The target was a 2Fe-2S ferredoxin-type domain-containing protein from Rhabditida.

Target sequence: MWKNLLSTTPKLLRQLIQHRPYSSESAVKVTFKTRTGDIAATGQLGESLLDVVINNDLPLDGFGACEGTVACCTCHVILNPEHFNRLAEASEEEMDMLDLAPALDDYSRLGCQVVLTKADKPEITVVVPDETRDARTL

Starting antibody Fv, with its heavy chain (HC) and light chain (LC) each numbered sequentially: VH: EVQLVQSGAEVKKPGSSVKVSCKASGGSISKLRISWVRQAPGQGLEWMGVILQLLDILNYAQKFQGRVTITADESTSTAYMELSSLRSEDTAVYYCARLRRYLSRFTSWGQGTLVTVSS VL: NFMLTQPHSVSESPGKTVTISCTRSSGSIGDRFVQWYQQRPGSAPTTVIYENKKRPSGVPDRFSGSIDSSSNSASLTISGLKTEDEADYYCQSSDSDRDGVVFGGGTKLTVL

Structure prediction before any mutation:
């Protein structure tokens, strides 16, 4: 409910509403590897990878089209094995979406379900597949 | 949980065709990867093909290319496998099975349909 | 594109250990996960191992799976054999697009 209301506001207004104390102690460097190059950003513990993309206004067109509701696979990322193995198992809803994902990998997850933790410090790298799918339009 | 229920046993003459149905419950058939697998008497499992209707995925094993047709009908929640130009070596139990691609395994199997081809 | 080869049959006494091999003909056994299915007469197969070595809930820990790169094979090992383990066992892998499936020829396990 709360996140949906925020997702309908202009980016600038959204950032002003969601202000939080910024701390380097809670920061994680996140690199998104794409076909056209690497995109780096800073995320905070407790943010999802989707939150990192949105809060930093990253140039990942179409990423997270369902705004974290697990209704699309446009936030599909591929993790390194260590990162993948420390996450909780994907829910049935996440698996249903991943079953439809192009470029599925053994270490695939939906970025909206990947939350930054202390174990991710000081940095992580994730791969963004070239092709994604928005299941809401199907 | 997805459940698969198949049509009953059939006896066919050589040269004819058979169409086996596989009704799914617990999920939308168009969003499920449904594979067909057969097993001749005393023999092993033989993959025939797969359909995922939503994404227009339709792949056949090379051995069956040209003789097998796999379809799905979302309105009845049913997948079908049709095998034409039947021969006696096509006598087998035919299974439909749901492949969960993310887990790389078959998570649900139909009960099997015996097709006997004899003159 | 590839075949999975299993021995036709194996047998062993109750309480002992048996290993069933699954050898890949081309490409690396490690390229895709290997599953193992148990099939009793008149029944559809059921999963006993997935993702090379993981057990579904309800499968006893005496079932284990492994991969051997040097022989390009997977193995199903059943320790503490019980008469109810008597069944056919199939290995399975996926082709490169993950929508195609390759089964091994199957192994009949007899518990004597």
């Amino acid at each position: 409910m709360w996140k949906n209301l925020l997702s309908t506001t202009p980016k600038l207004l959204r950032q002003l509403i969601q202000h939080r104390p910024y701390s380097s102690e809670s920061a994680v460097k996140v690199t998104f590897k794409t076909r056209t190059g690497d995109i780096a950003a800073t995320g905070q513990l407790g943010e999802s990878l989707l939150d990192v993309v949105i809060n930093n206004d990253l140039p990942l067109d179409g990423f997270g089209a369902c705004e974290g509701t697990v209704a699309c696979c446009t936030c599909h990322v591929i993790l390194n094995p260590e990162h993948f193995n420390r996450l909780a198992e994907a829910s049935e809803e996440e698996m249903d979406m991943l079953d439809l994902a192009p470029a599925l990998d053994d270490y695939s997850r939906l970025g909206c379900q990947v939350v930054l933790t202390k174990a991710d410090k000081p940095e992580i790298t994730v791969v963004v597949p070239d092709e994604t799918r928005d299941a809401r339009t199907l | 949980e997805v459940q698969l229920v198949q049509s009953g046993a059939e006896v066919k003459k050589p040269g004819s065709s058979v169409k086996v149905s596989c009704k799914a419950s617990g999920g939308s058939i168009s969003k499920l990867r449904i594979s067909w697998v057969r097993q001749a008497p005393g023999q092993g499992l033989e993959w025939m093909g797969v359909i995922l209707q939503l994404l227009d995925i339709l792949n056949y094993a090379q051995k069956f290319q040209g003789r097998v047709t796999i379809t799905a009908d979302e309105s009845t929640s049913t997948a079908y496998m049709e095998l034409s130009s039947l021969r006696s070596e096509d006598t087998a139990v035919y299974y439909c099975a749901r492949l969960r691609r993310y887990l790389s395994r078959f998570t649900s199997w139909g009960q099997g349909t015996l097709v006997t081809v004899s003159s | 594109n590839f075949m999975l080869t299993q021995p036709h049959s194996v047998s062993e006494s109750p309480g002992k250990t048996v290993t069933i091999s699954c050898t890949r003909s081309s490409g690396s056994i490690g390229d895709r996960f290997v599953q193992w299915y148990q099939q009793r007469p008149g029944s559809a197969p059921t999963t006993v191992i997935y993702e090379n070595k993981k057990r579904p809930s309800g499968v006893p820990d005496r079932f284990s799976g492994s991969i051997d790169s040097s022989s390009n094979s997977a193995s199903l090992t059943i320790s503490g054999l019980k008469t109810e383990d008597e069944a056919d066992y199939y290995c399975q892998s996926s082709d490169s697009d993950r929508d195609g499936v390759v089964f091994g020829g199957g192994t009949k396990l007899t518990v004597l």

All structures and binding effects described here were computed rather than measured.

In the first trial, HC Lys31Phe/Leu55Asp/Arg100Glu with LC Arg98Trp yielded a binder predicted to grip the target less firmly than the starting design. HC Arg100, in CDR-H3, had formed salt bridges with target Glu92, Asp96 and Asp99. Glutamate instead placed a negative charge beside Asp96, a likely source of repulsion. LC Trp98 also gave up a salt bridge to target Asp106, although HC Asp55 gained one to target Arg133. The starting design remained the current lead.

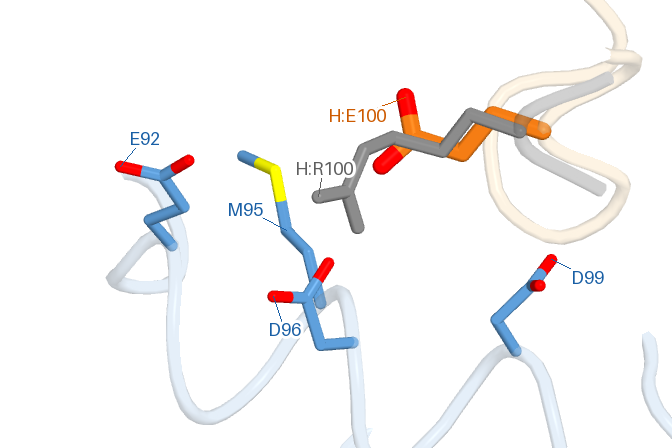
HC Arg100Glu is shown with the old side chain in gray, the new one in orange, and target Glu92, Met95, Asp96 and Asp99 in blue. The close-ups each come from a single predicted structure, whose polar contacts are dashed; the description keeps to bonds found in a majority of the models.

The variant combining HC Arg100Lys with LC Phe33Tyr was expected to bind less tightly than the current lead. Lysine kept the salt bridges to target Glu92 and Asp96, but lost the one to Asp99 and a hydrogen bond to the Met95 backbone. Arginine's broad guanidinium group can engage more partners than lysine's amine, which may have mattered. However, LC Tyr33 also lost the packing against target Asp106, and the binder shifted.

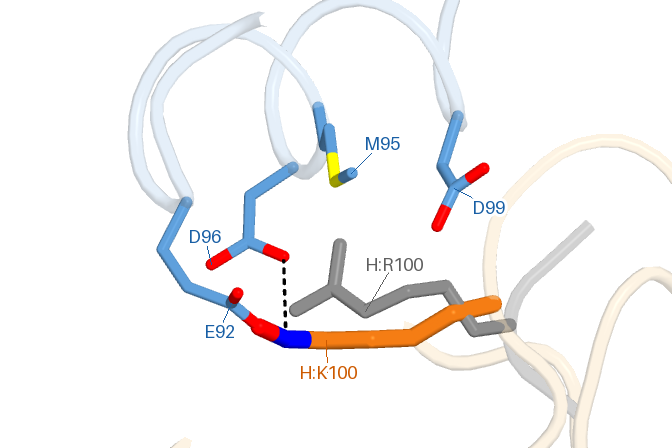
HC Arg100Lys is shown beside target Glu92, Met95, Asp96 and Asp99.

With HC Leu52His/Arg100Tyr/Leu103Phe and LC Phe33Leu, the binder was predicted to associate far less readily than the current lead. The replaced residues had contacted target Leu100, Met95 and Asp106, as well as the acidic side chains of the helix. The variant could not be placed reliably on the target, so its contacts were unknown, though losing the salt bridges of HC Arg100 was a plausible contributor.

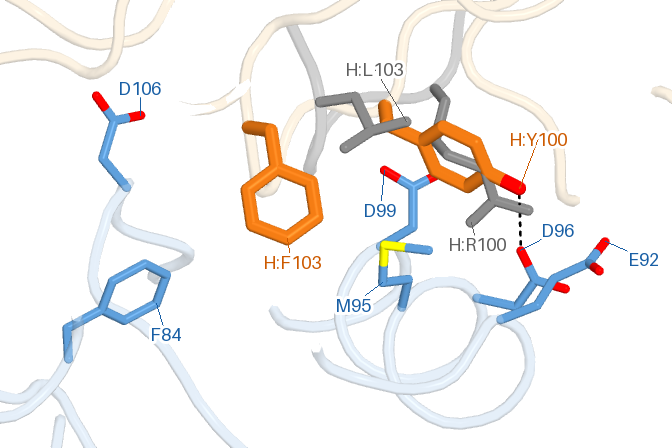
HC Arg100Tyr/Leu103Phe is shown with target Phe84, Glu92, Met95, Asp96, Asp99 and Asp106.

The next trial introduced HC Arg98Gly/Arg101Ser with LC Phe33Ile/Arg98Tyr, and the design was computed to bind far more loosely than the current lead. HC Arg98 and LC Arg98 had paired with target Asp99 and Asp106, respectively, while HC Arg101 had hydrogen-bonded to the backbone of target Ala101. No dependable complex emerged, but removing so much positive charge probably suited this acidic surface poorly.

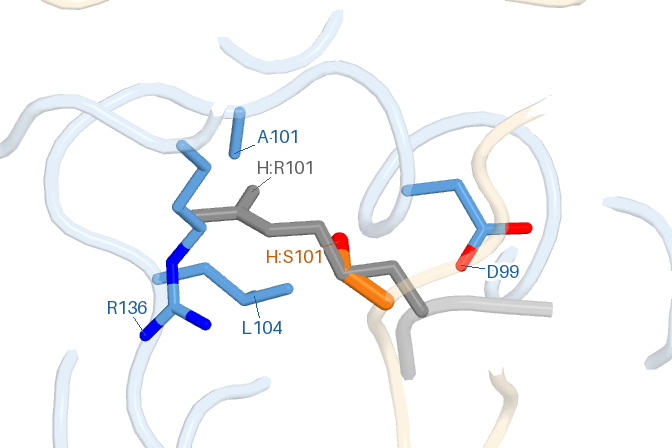
HC Arg101Ser is shown with target Asp99, Ala101, Leu104 and Arg136.

HC Leu103Arg with LC Phe33Pro gave a better predicted binder, which became the current lead. In CDR-H3, the leucine had rested against target Met95, whereas arginine lay against Phe84 and hydrogen-bonded to the Asp106 backbone. Its long hydrocarbon stem and polar tip appeared to suit this mixed surface. LC Pro33, in CDR-L1, preserved the packing against target Asp106, and neighboring LC Arg32 gained a salt bridge to that residue. Neither mutation could be credited separately.

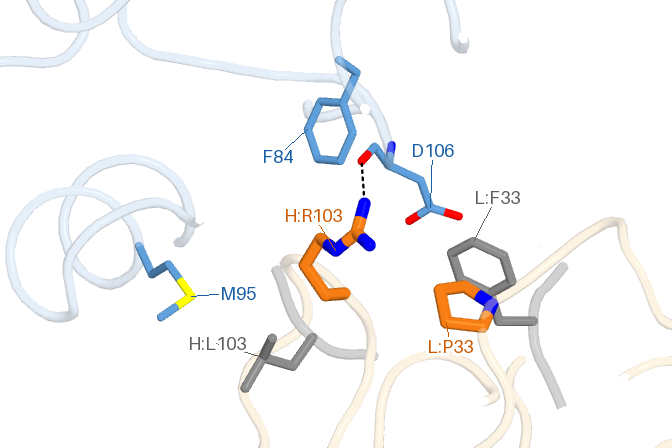
HC Leu103Arg and LC Phe33Pro are shown with target Phe84, Met95 and Asp106.

The modeled complex suggested that HC Tyr102Phe/Arg103Asn greatly loosened binding relative to the current lead. HC Tyr102 had nestled among target Met95, Leu98, Leu104 and Ser108, with a hydrogen bond to the Ser108 backbone. Phenylalanine retained the packing but lacked the hydroxyl for that bond. The shorter HC Asn103 made no lasting contact, so these adjacent CDR-H3 positions both lost a polar attachment, which may explain the decline.

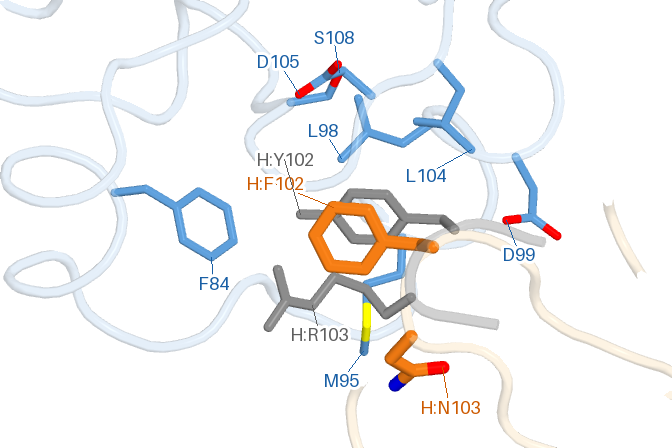
HC Tyr102Phe/Arg103Asn is shown with target Phe84, Met95, Leu98, Leu104 and Ser108.

HC Arg33Lys/Leu99Ile/Arg100Met with LC Glu51Arg yielded a binder predicted to grip far less firmly than the current lead. LC Glu51 had sat near the like-charged target Glu89, so reversing its charge was chemically reasonable. Yet methionine could not reproduce the salt bridges from HC Arg100 to target Glu92 and Asp96, and HC Arg33, a partner of target Asp99, was replaced too. The binder's placement was too uncertain to separate these effects.

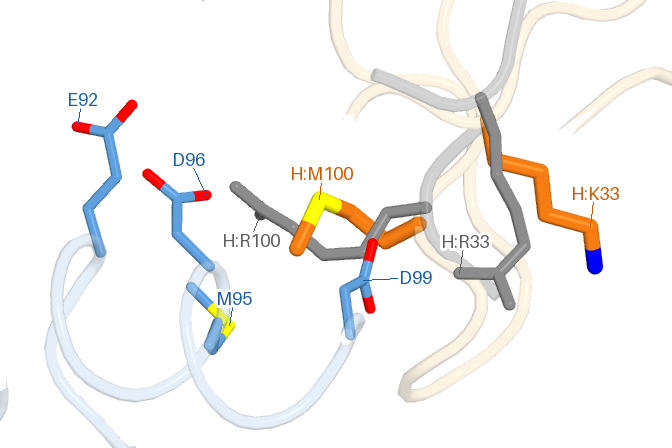
HC Arg33Lys/Arg100Met is shown with target Glu92, Met95, Asp96 and Asp99.

Taken as a whole, the HC Leu54Tyr/Tyr102Ile variant was expected to bind less tightly than the current lead. Isoleucine contacted the same largely hydrophobic patch as HC Tyr102, but the hydrogen bonds to target Asp99 and Ser108 disappeared, suggesting that nonpolar contact alone was insufficient there. In CDR-H2, HC Tyr54 stayed against target Leu100 but lost the leucine's contact with Leu138.

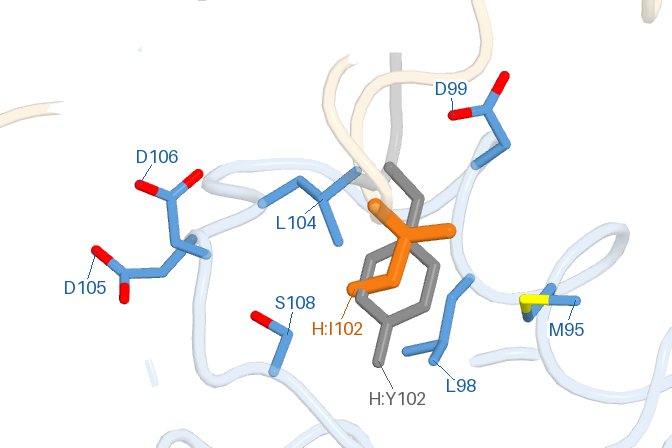
HC Tyr102Ile is shown among target Met95, Leu98, Asp99, Leu104 and Ser108.

Carrying HC Ile29Leu/Leu55Arg/Tyr102Phe/Arg103Leu, the binder was predicted to associate less readily than the current lead. HC Phe102 again lacked the hydrogen bond to target Ser108, and HC Leu103 lost the arginine's hold on target Phe84 and Asp106. HC Arg55 only grazed target Leu100, where leucine had packed, while HC position 29 made no persistent contact in either form. The binder also moved, leaving several possible causes.

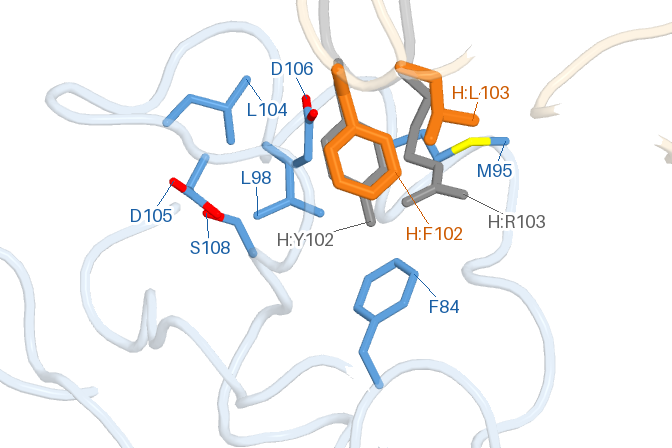
HC Tyr102Phe/Arg103Leu is shown with target Phe84, Met95, Leu98, Leu104, Asp106 and Ser108.

With HC Leu55Gln/Arg103Leu, the design was computed to bind more loosely than the current lead. Glutamine maintained the packing against target Leu100 and added a hydrogen bond to its backbone. HC Leu103 touched target Asp106 but neither bonded to its backbone nor packed against Phe84. These losses may have outweighed both the new bond and the salt bridges that HC Arg98 and Arg100 regained with target Asp99.

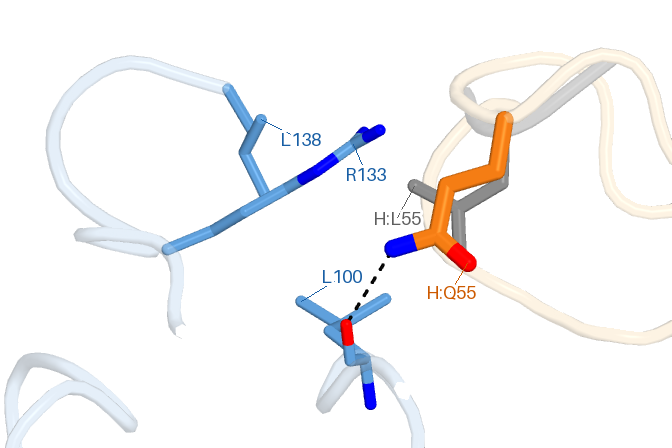
HC Leu55Gln is shown beside target Leu100, Arg133 and Leu138.

HC Leu55Arg/Tyr102Asn made a worse predicted binder than the current lead. HC Arg55 exchanged packing against target Leu100 for a hydrogen bond to its backbone and contact with Pro102. The small, polar HC Asn102 still touched target Met95 and Leu104, but lost Leu98 and the hydrogen bonds to Asp99 and Ser108. It probably filled the tyrosine's site incompletely.

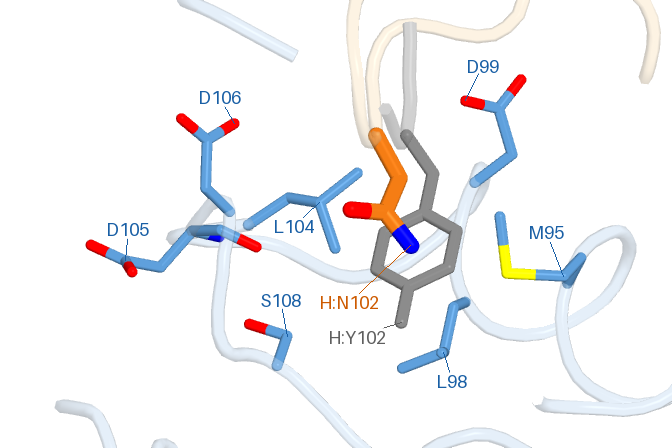
HC Tyr102Asn is shown among target Met95, Leu98, Asp99, Leu104 and Ser108.

Modeling suggested that HC Tyr102Arg/Arg105Leu loosened binding compared with the current lead. HC Arg102 preserved the hydrogen bond to target Ser108, but lost the contacts with Leu98 and Asp99 and brought positive charge near Arg109. Thus, even on this acidic target, the value of an arginine seemed to depend on its neighbors. HC Leu105 also lost the original residue's glancing contacts with target Glu92 and Met95, and the binder shifted.

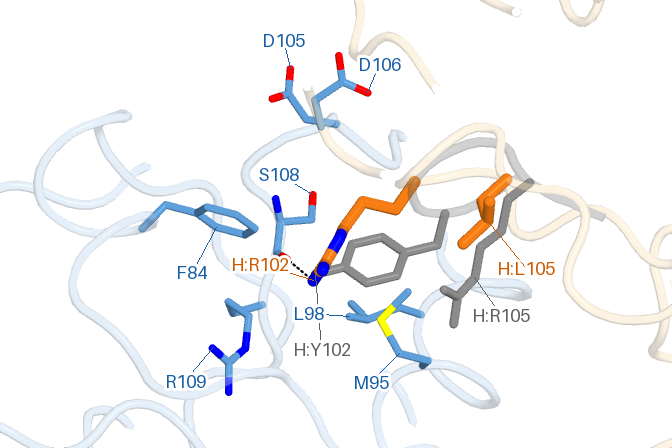
HC Tyr102Arg/Arg105Leu is shown with target Phe84, Met95, Leu98, Ser108 and Arg109.

HC Arg33Leu/Arg103Met yielded a binder predicted to grip more firmly, and it became the current lead. In CDR-H1, HC Leu33 gave up the arginine's bonds to target Asp99. The binder resettled, however, and HC Arg98 and Arg100 both regained salt bridges to that aspartate, perhaps because a competing arginine had gone. HC Met103 lost the backbone hydrogen bond, but its long, flexible side chain lay against target Phe84 and Asp106. The separate contributions remained unresolved.

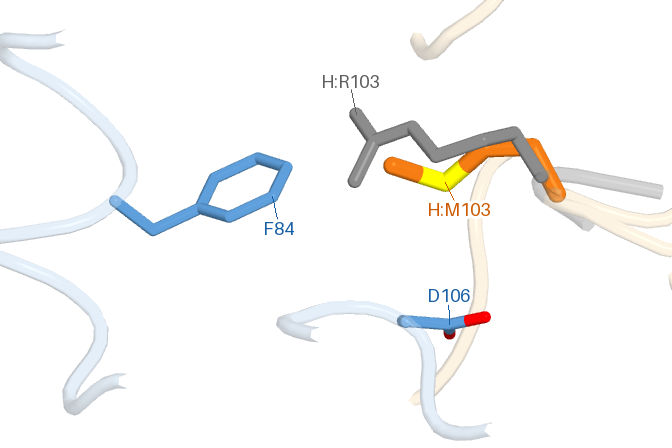
HC Arg103Met is shown beside target Phe84 and Asp106.

The HC Arg100Met/Tyr102Val variant was expected to bind far less tightly than the current lead. Methionine touched target Met95 and Asp99 but could form no salt bridges with the acidic helix. Valine kept contact with target Leu98, Asp99 and Leu104 while losing Phe84, Met95 and Ser108. The binder changed position, and the simultaneous loss of charge pairing and aromatic packing probably accounted for the large decline.

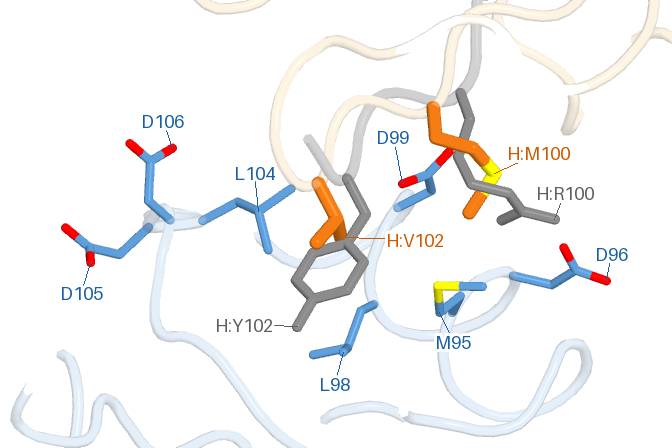
HC Arg100Met/Tyr102Val is shown with target Met95, Asp96, Leu98, Asp99 and Leu104.

With HC Asp56Gly/Met103Arg/Ser104Ile and LC Lys53Asn, the binder was predicted to associate more readily, and it became the current lead. HC Ser104 had made no stable contact, whereas isoleucine packed against target Leu138. HC Leu33 and Val50 joined it there, forming a small hydrophobic cluster, and HC Arg103 restored the hydrogen bond to the target Asp106 backbone. Together, these gains apparently outweighed the lost salt bridge between HC Asp56 and target Arg136. LC position 53 had no lasting contact before or after.

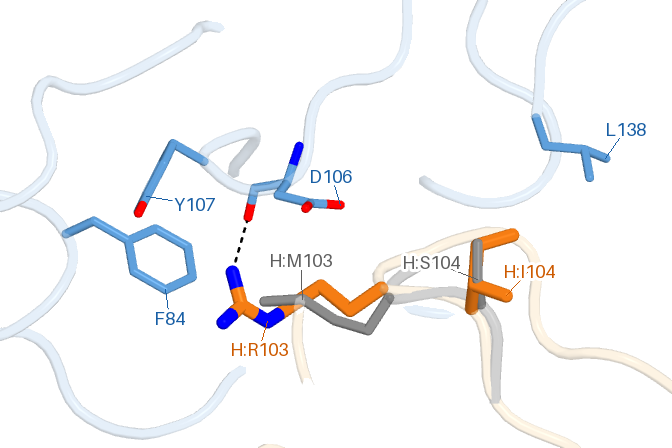
HC Met103Arg/Ser104Ile is shown with target Phe84, Asp106, Tyr107 and Leu138.

After HC Asn59Asp/Arg98Tyr and LC Asp31Phe/Gly100Lys were introduced, the design was computed to bind more loosely than the current lead. HC Tyr98 offered a hydrogen bond to target Asp99 in place of arginine's salt bridges to Asp96 and Asp99, probably a poor exchange. The other mutated positions had only brushed the target and gained no contacts, while HC Leu33 and Val50 lost their packing against target Leu138.

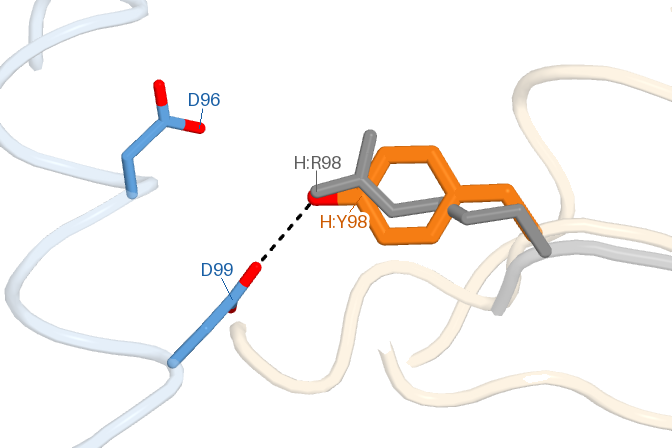
HC Arg98Tyr is shown beside target Asp96 and Asp99.

The best design overall therefore carried HC Arg33Leu/Asp56Gly/Leu103Arg/Ser104Ile and LC Phe33Pro/Lys53Asn. It was predicted to bind far better than the starting design, and its interface was modeled with confidence.

Final sequence: VH: EVQLVQSGAEVKKPGSSVKVSCKASGGSISKLLISWVRQAPGQGLEWMGVILQLLGILNYAQKFQGRVTITADESTSTAYMELSSLRSEDTAVYYCARLRRYRIRFTSWGQGTLVTVSS VL: NFMLTQPHSVSESPGKTVTISCTRSSGSIGDRPVQWYQQRPGSAPTTVIYENNKRPSGVPDRFSGSIDSSSNSASLTISGLKTEDEADYYCQSSDSDRDGVVFGGGTKLTVL

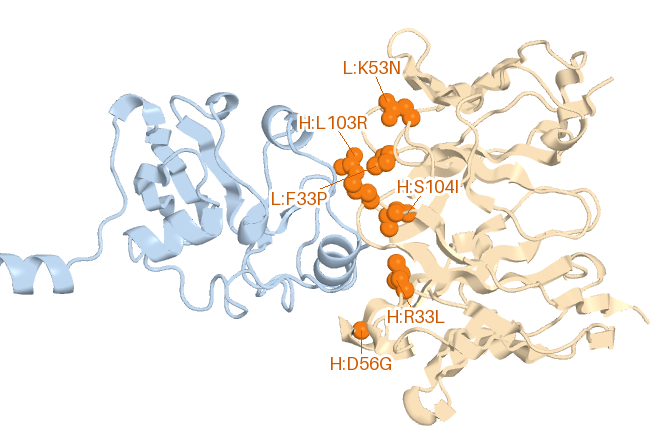
The final complex is shown with the target in pale blue, the binder in pale orange, and side chains that differ from the start as orange spheres.

Overall, the predictions favored an interface carried by CDR-H3, although no mutation was tested alone. They favored arginine at HC 98 and 100, facing the helix bearing target Glu92, Asp96 and Asp99, and at HC 101, bonding to the target backbone. At HC 102 they favored tyrosine, whose ring fitted among target Phe84, Met95, Leu98 and Leu104 while its hydroxyl could bond to Ser108. HC 103 was best served by a long side chain that reached target Phe84, either methionine or the arginine of the best design.

Around this core, the favored design placed hydrophobic HC Leu54 and Leu55 against target Leu100, and HC Leu33, Val50 and Ile104 against target Leu138. LC Arg32 and Pro33 met target Asp106, and LC Lys54 paired with target Glu89. The predictions argued against replacing the central arginines, substituting even phenylalanine for HC Tyr102, or placing like charges beside target Asp96 or Arg109. They favored positive charge where it had a suitable partner, supported by close nonpolar packing.